The target is the SUEL-type lectin domain of beta-galactosidase 13 from Arabidopsis thaliana.

Target sequence: DDVHLTANLKCSGTKKISAVEFASFGNPNGTCGNFTLGSCNAPVSKKVVEKYCLGKAECVIPVNKSTFEQDKKDSCPKVEKKLAVQVKCG

Starting minibinder: NSGVERRWALVFPSPDYYAEIYLEKGEPRMRIGAKSTKALRRIFRLVRRAVRGQKRLLRLLRREVKKAAEKFSEGKEELLEEVEEEIEEDLSQ

Co-folded model of the target and the binder:
């Protein structure tokens, strides 16, 4: 089965996810530690990722509209959505 | 062991395909899957746009799409021709 609808973040050793350094569901730019917001960003993105990940050694985040838009009207319906997330381990 | 840290991810969700780009042991990694060659072409194009200008990620994209295509027969050759042509164009810039 090759289809995924989740993001998986994981700290090594005994470390836990101590902070969410970036989170955006929408059209964020960049990769590899250089993420920036695009014109489309679900405003709860960081809070959602924090809910799933803060204080945990590993987290699995459902990457879909219901999780990140929470029945709010989609202000950018023509945008192909993606999730960019970066966490700190500590 | 030393190497199971994933501090960032870029994820393209869909019922028909996915892509995930992350860092593992300081090295970028990429996972791509799709339910059909049509879906695989779609995610290839989305990821290509996101990683344009990053030659290492472009080479990973080429590799991962070719791997994901192995299970298909119909449309595979046309897809792989497009992938090779588009990636070579991006790498030459």

All structures and outcomes below come from computer predictions, and none was measured.

## Step 1: R6Y + P13L

With R6Y + P13L, the modelled interface probably deteriorated, so the starting design remained the running best. On the binder's first strand, Y6 gained contacts with target E21 and K88. In the following loop, L13 traded proline's contact with target V63 for H4, F25, N64 and K81. The added contacts brought no evident benefit.

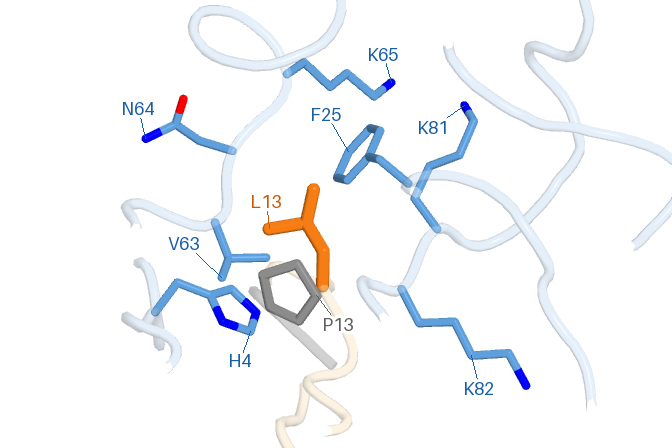
P13L beside target H4, F25, V63 and K81, with the old side chain gray, the new one orange and target residues blue. Here and below, any dashes link polar atoms that lie close in one sampled model; some don't hold up in repeat predictions, and the text doesn't count them.

## Step 2: R7A + V51I

R7A + V51I improved the modelled interface greatly and became the running best. Binder position 7 kept its backbone hydrogen bond to target V87, which needs no long side chain. On the first helix, position 51 shifted from grazing target T31 to grazing C32, and binder A50 gained a backbone bond to that cysteine. These small differences hardly explain so large a gain, and neither change was tested alone.

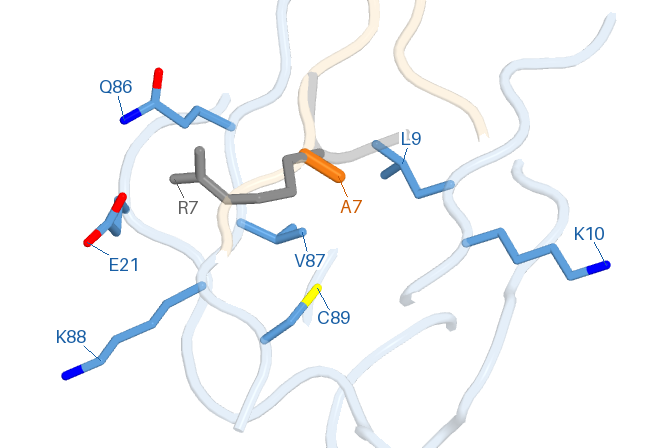
R7A near target L9, K10 and V87.

## Step 3: S14G + E20K

A slight improvement in the modelled interface followed S14G + E20K, and both were kept. Loop position 14 had no lasting target contact either way. On the binder's second strand, E20 had only brushed target T6, whereas K20 lay against L5 and hydrogen-bonded to N8 and the T6 backbone. Lysine can donate a hydrogen bond to a backbone carbonyl and glutamate cannot, which may have helped.

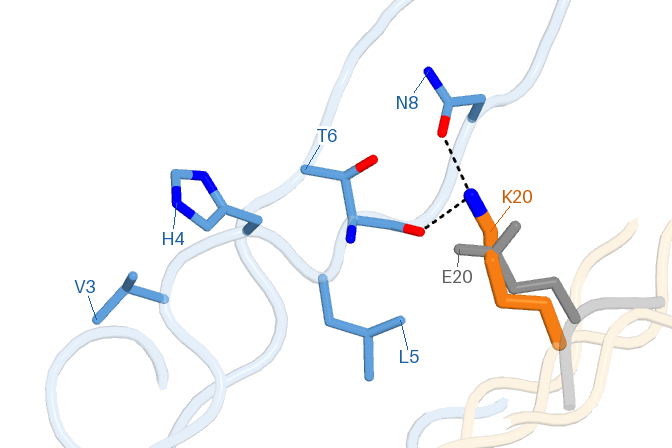
E20K with target L5, T6 and N8.

## Step 4: V4M + W8L

V4M + W8L left the modelled interface about level and was not kept. Binder M4 touched target K88 as valine had. On the first strand, L8 retained target C32 but lost tryptophan's contacts with F35 and Q86, suggesting that the large ring was not essential.

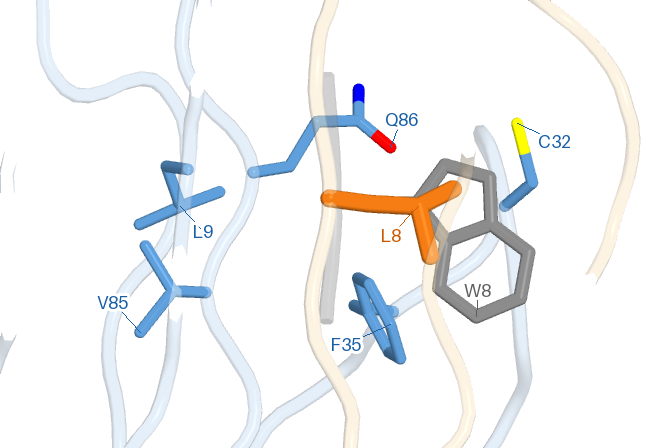
W8L facing target C32, F35 and Q86.

## Step 5: T37V

The modelled interface improved slightly with T37V, which joined the running best. Neither residue at this first-helix position made lasting contact with the target, so contacts do not explain the gain. An effect within the binder is possible.

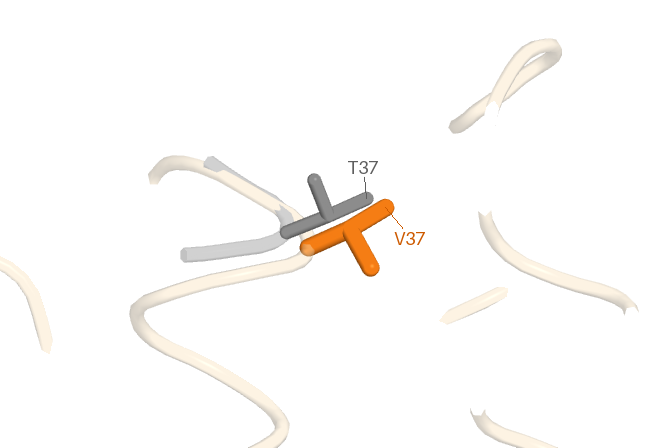
T37V, with no target residue close enough to be drawn.

## Step 6: K20E + V37T

The reversions K20E + V37T made the modelled interface deteriorate, so the binder kept K20 and V37. E20 still hydrogen-bonded to target N8 but lost lysine's bonds to T6, while position 37 stayed out of contact. This agreed with the earlier gains without separating the two positions.

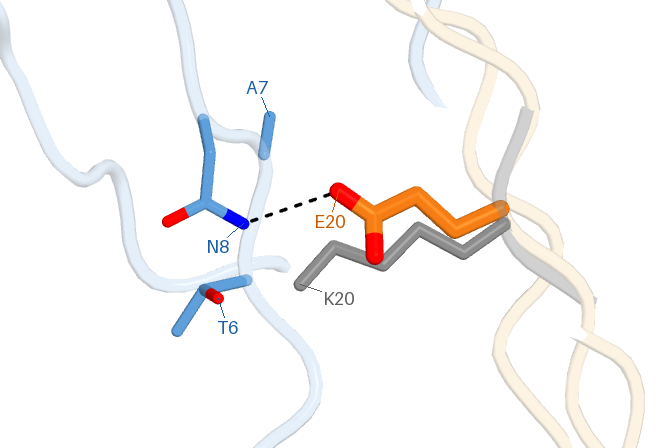
K20E beside target T6, A7 and N8.

## Step 7: E5W + Y18I

After E5W + Y18I, the modelled interface deteriorated sharply, and the pair was dropped. Binder loop residue E5 had hydrogen-bonded to target S12 and formed a salt bridge with K15. W5 retained only the backbone bond to target C89. Binder I18 still met target L5, so losing the glutamate's polar contacts seems the likelier cause.

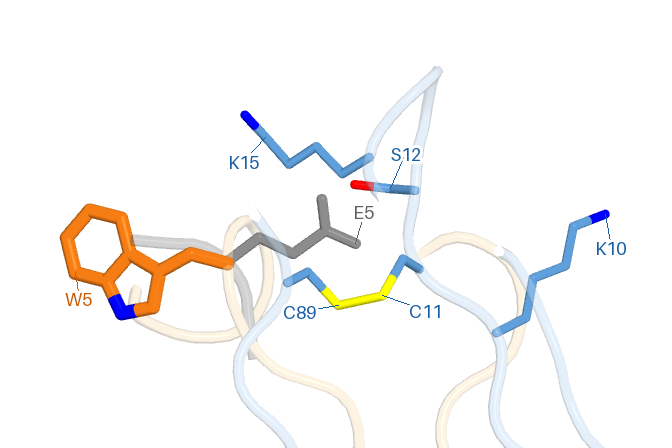
E5W near target S12, K15 and C89.

## Step 8: E5R + V11E

E5R + V11E caused a large deterioration in the modelled interface and was discarded. The binder could no longer be placed reliably. The old contacts suggest two problems: arginine would bring positive charge toward target K15, and glutamate would put a charge where binder V11 had met the nonpolar target residues L5, A7 and V63.

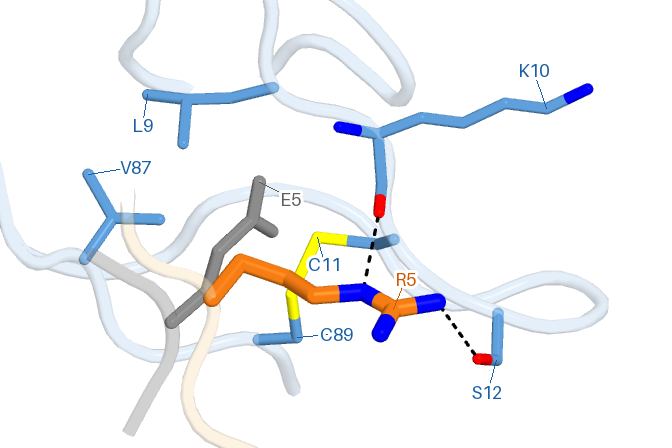
E5R near target K10, S12 and C89, with the old binder laid onto the new pose.

## Step 9: R6W

With R6W alone, the modelled interface deteriorated, and arginine stayed. Binder R6 had formed a salt bridge with target E21. Tryptophan hydrogen-bonded to that glutamate and also reached target Q86 and K88, but apparently the extra surface could not replace the charge pairing. The probable setback involving R6Y fits a preference for arginine over aromatics here.

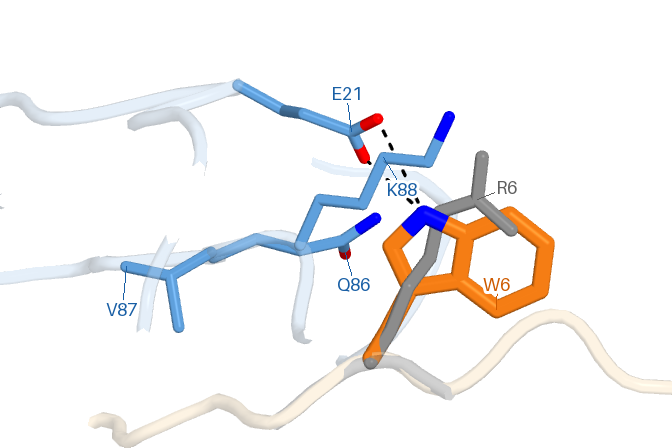
R6W with target E21, Q86 and K88.

## Step 10: Y18V

Y18V led the modelled interface to deteriorate and was set aside. On the second strand, valine kept tyrosine's contact with target L5 and added V3. However, binder K20 shifted toward target V3 and H4 and lost its bond to N8, while binder V11 lost target L5. Tyrosine may help hold this end of the target in position.

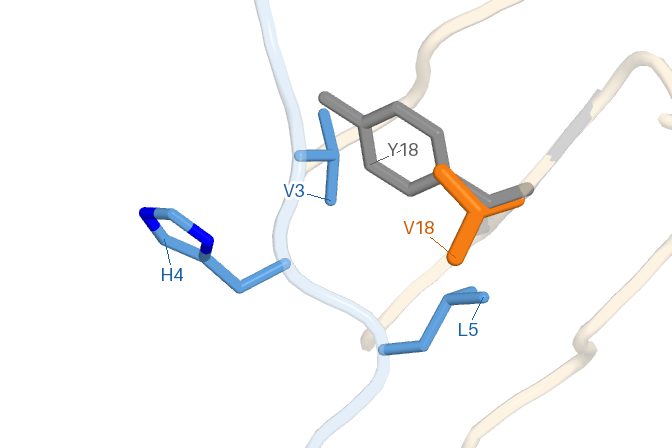
Y18V beside target V3, H4 and L5.

## Step 11: K20L + G75D

The modelled interface deteriorated under K20L + G75D, leaving the running best unchanged. Binder L20 rested against target L5, but its hydrocarbon side chain could not make lysine's hydrogen bonds to T6 and N8. Loop position 75 had no stable target contact before or after, making K20L the stronger suspect.

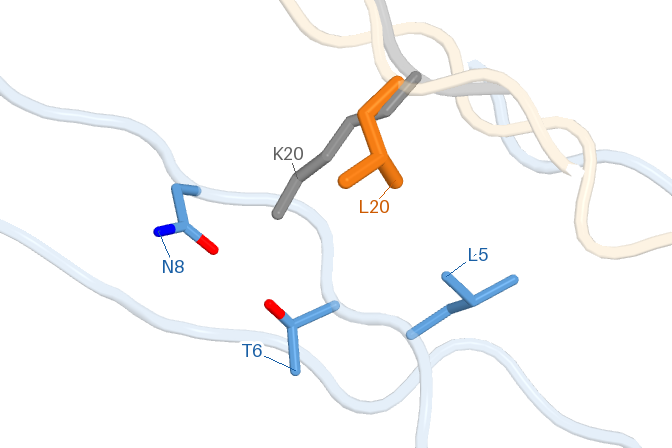
K20L near target L5, T6 and N8.

## Step 12: L57S

L57S brought a deterioration in the modelled interface and was not adopted. Leucine, on the binder's second helix, had only skimmed target T31, and serine made no lasting contact. So small a loss explains little, though serine may also have supported the helix less well.

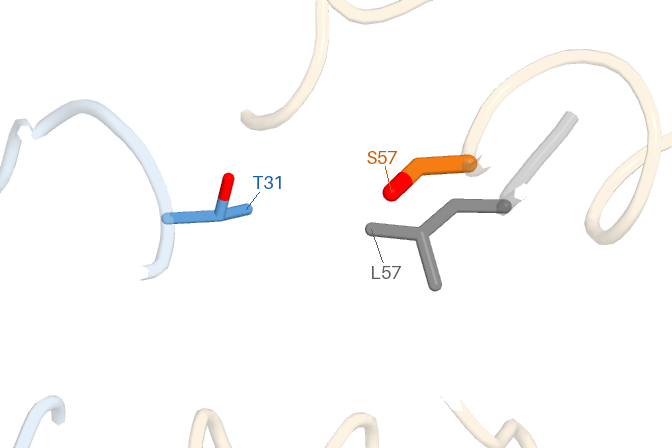
L57S with target T31.

## Step 13: V11F + Q54N

With V11F + Q54N, the modelled interface deteriorated, and neither change was kept. Binder F11 retained valine's partners and added target H4 and T6, while loop position 54 still grazed target T31. Binder Y18 lost target L5, and binder K20 lost its bond to N8. The bulkier ring may have displaced a segment that fitted well around valine.

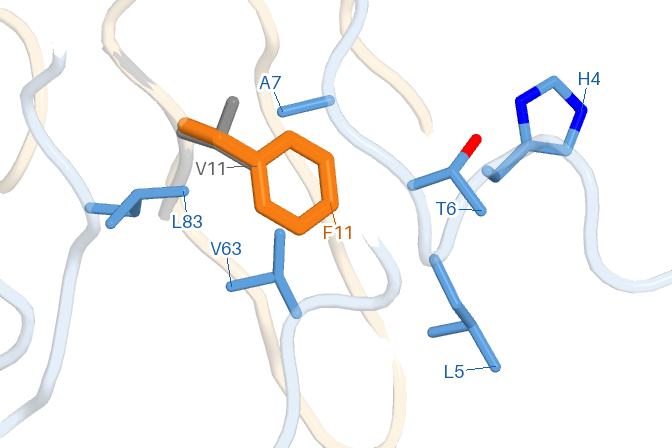
V11F among target H4, L5, T6, A7 and V63.

## Step 14: A9N + K20L

A9N + K20L made the modelled interface deteriorate and was dropped. On the first strand, N9 kept alanine's backbone bond to target V85 and added contacts with target A7, N8 and L9. Binder L20 again lacked the bonds to target T6 and N8. That loss could account for the result, leaving asparagine's own effect unknown.

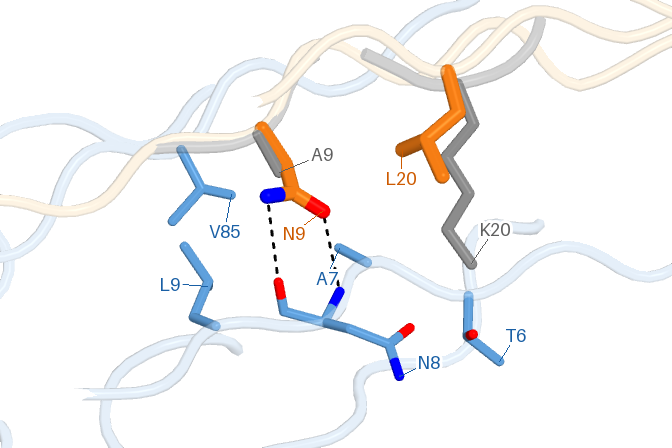
A9N + K20L beside target T6, N8, L9 and V85.

## Step 15: E5F + W8L

The modelled interface deteriorated greatly with E5F + W8L, and the running best stood. Binder F5 touched target K15 and kept the backbone bond to C89, but lost the salt bridge and the bonds to S12. Binder L8 lost target F35. Since W8L had been tolerated alongside V4M, E5F probably did most of the damage.

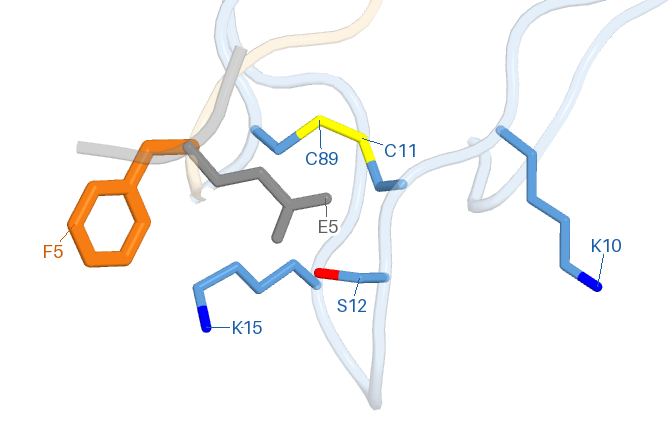
E5F near target S12, K15 and C89.

## Step 16: V11K + F12T

V11K + F12T produced a severe deterioration in the modelled interface and was rejected. No dependable binding position emerged, so new contacts could not be read. Lysine plausibly suited the nonpolar patch around binder V11 as poorly as glutamate had, although replacing binder F12, which had leaned on target K82, may have contributed.

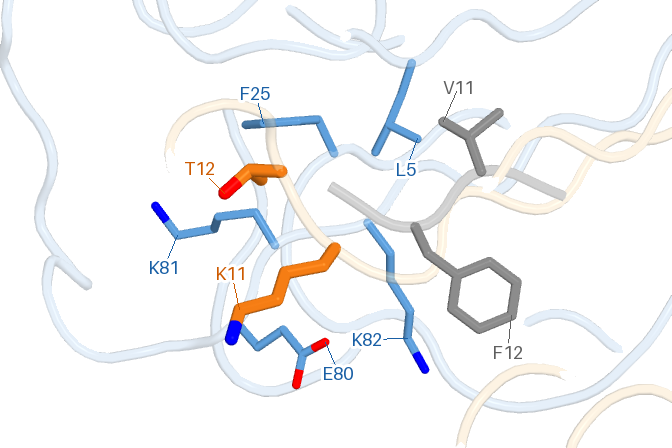
V11K + F12T near target L5, F25 and K82, with the old binder laid onto the new pose.

## Step 17: V4W + P13Y

After V4W + P13Y, the modelled interface was essentially unchanged, and the pair was not carried forward. Binder W4 gave up target K88 for glancing contacts with K15 and C89. Binder Y13 kept proline's partners and added target N64, K65 and a backbone bond to K81. Either both loop positions were tolerant or their effects cancelled.

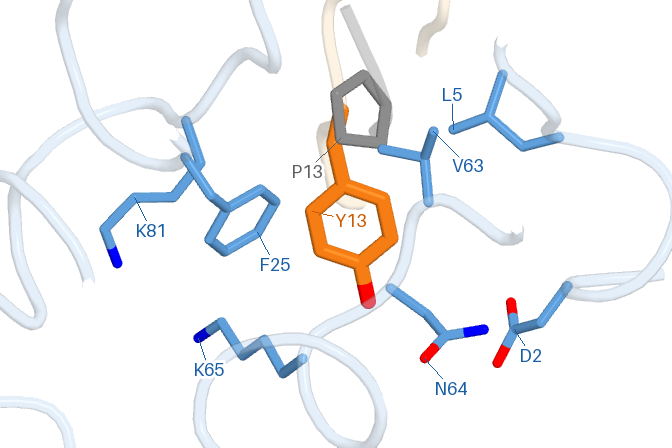
P13Y with target L5, V63, N64, K65 and K81.

## Step 18: K20L + A50E

With K20L + A50E, the modelled interface deteriorated, and the pair was discarded. On the first helix, E50 turned alanine's faint contacts into a salt bridge with target K82 and a hydrogen bond to the G30 backbone. Binder L20 lost the bonds to target T6 and N8, which may have outweighed any benefit.

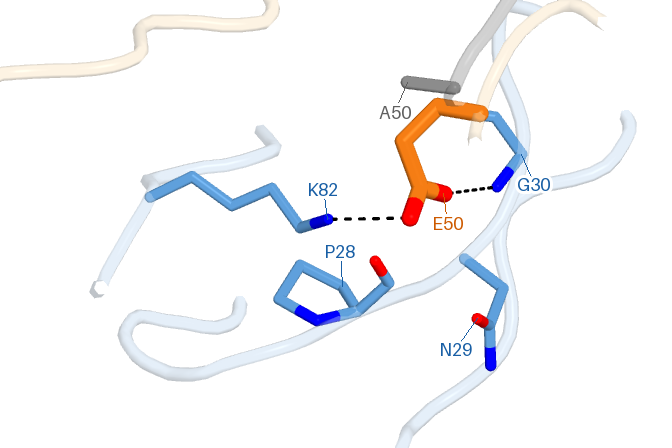
A50E beside target G30 and K82.

## What the target wants from a binder

The overall best was the design from step 5, carrying R7A + S14G + E20K + T37V + V51I. Its modelled interface was confidently predicted and greatly improved over the start.

Final sequence: NSGVERAWALVFPGPDYYAKIYLEKGEPRMRIGAKSVKALRRIFRLVRRAIRGQKRLLRLLRREVKKAAEKFSEGKEELLEEVEEEIEEDLSQ

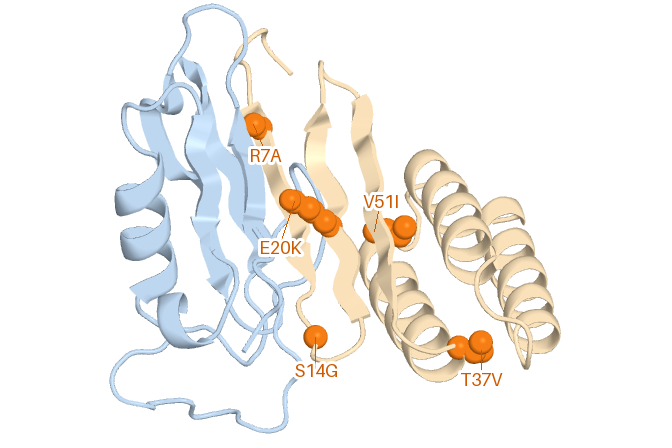
The final complex, with the target pale blue, the binder pale orange and side chains that differ from the start as orange spheres.

The predictions favor a binder strand paired with the target's, with backbone bonds from binder positions 5, 7, 9 and 11 to target C89, V87, V85 and L83, respectively. Its clearest side-chain preferences, inferred from paired changes, are glutamate at 5 for target S12 and K15, and a compact nonpolar valine at 11 for target L5, A7 and V63.

They also favor arginine at 6 opposite target E21, tyrosine at 18 against target L5, and lysine at 20 donating hydrogen bonds to target T6 and N8. Binder A7 and I51 are worth keeping together, as are V37 and L57 despite little or no target contact. Binder positions 4, 8 and 13 appear more tolerant.

The predictions argue against aromatics at 5 or 6, arginine at 5, charge or bulk at 11, and leucine or glutamate at 20. Extra contacts repeatedly failed to improve the modelled interface when existing hydrogen bonds or salt bridges were lost.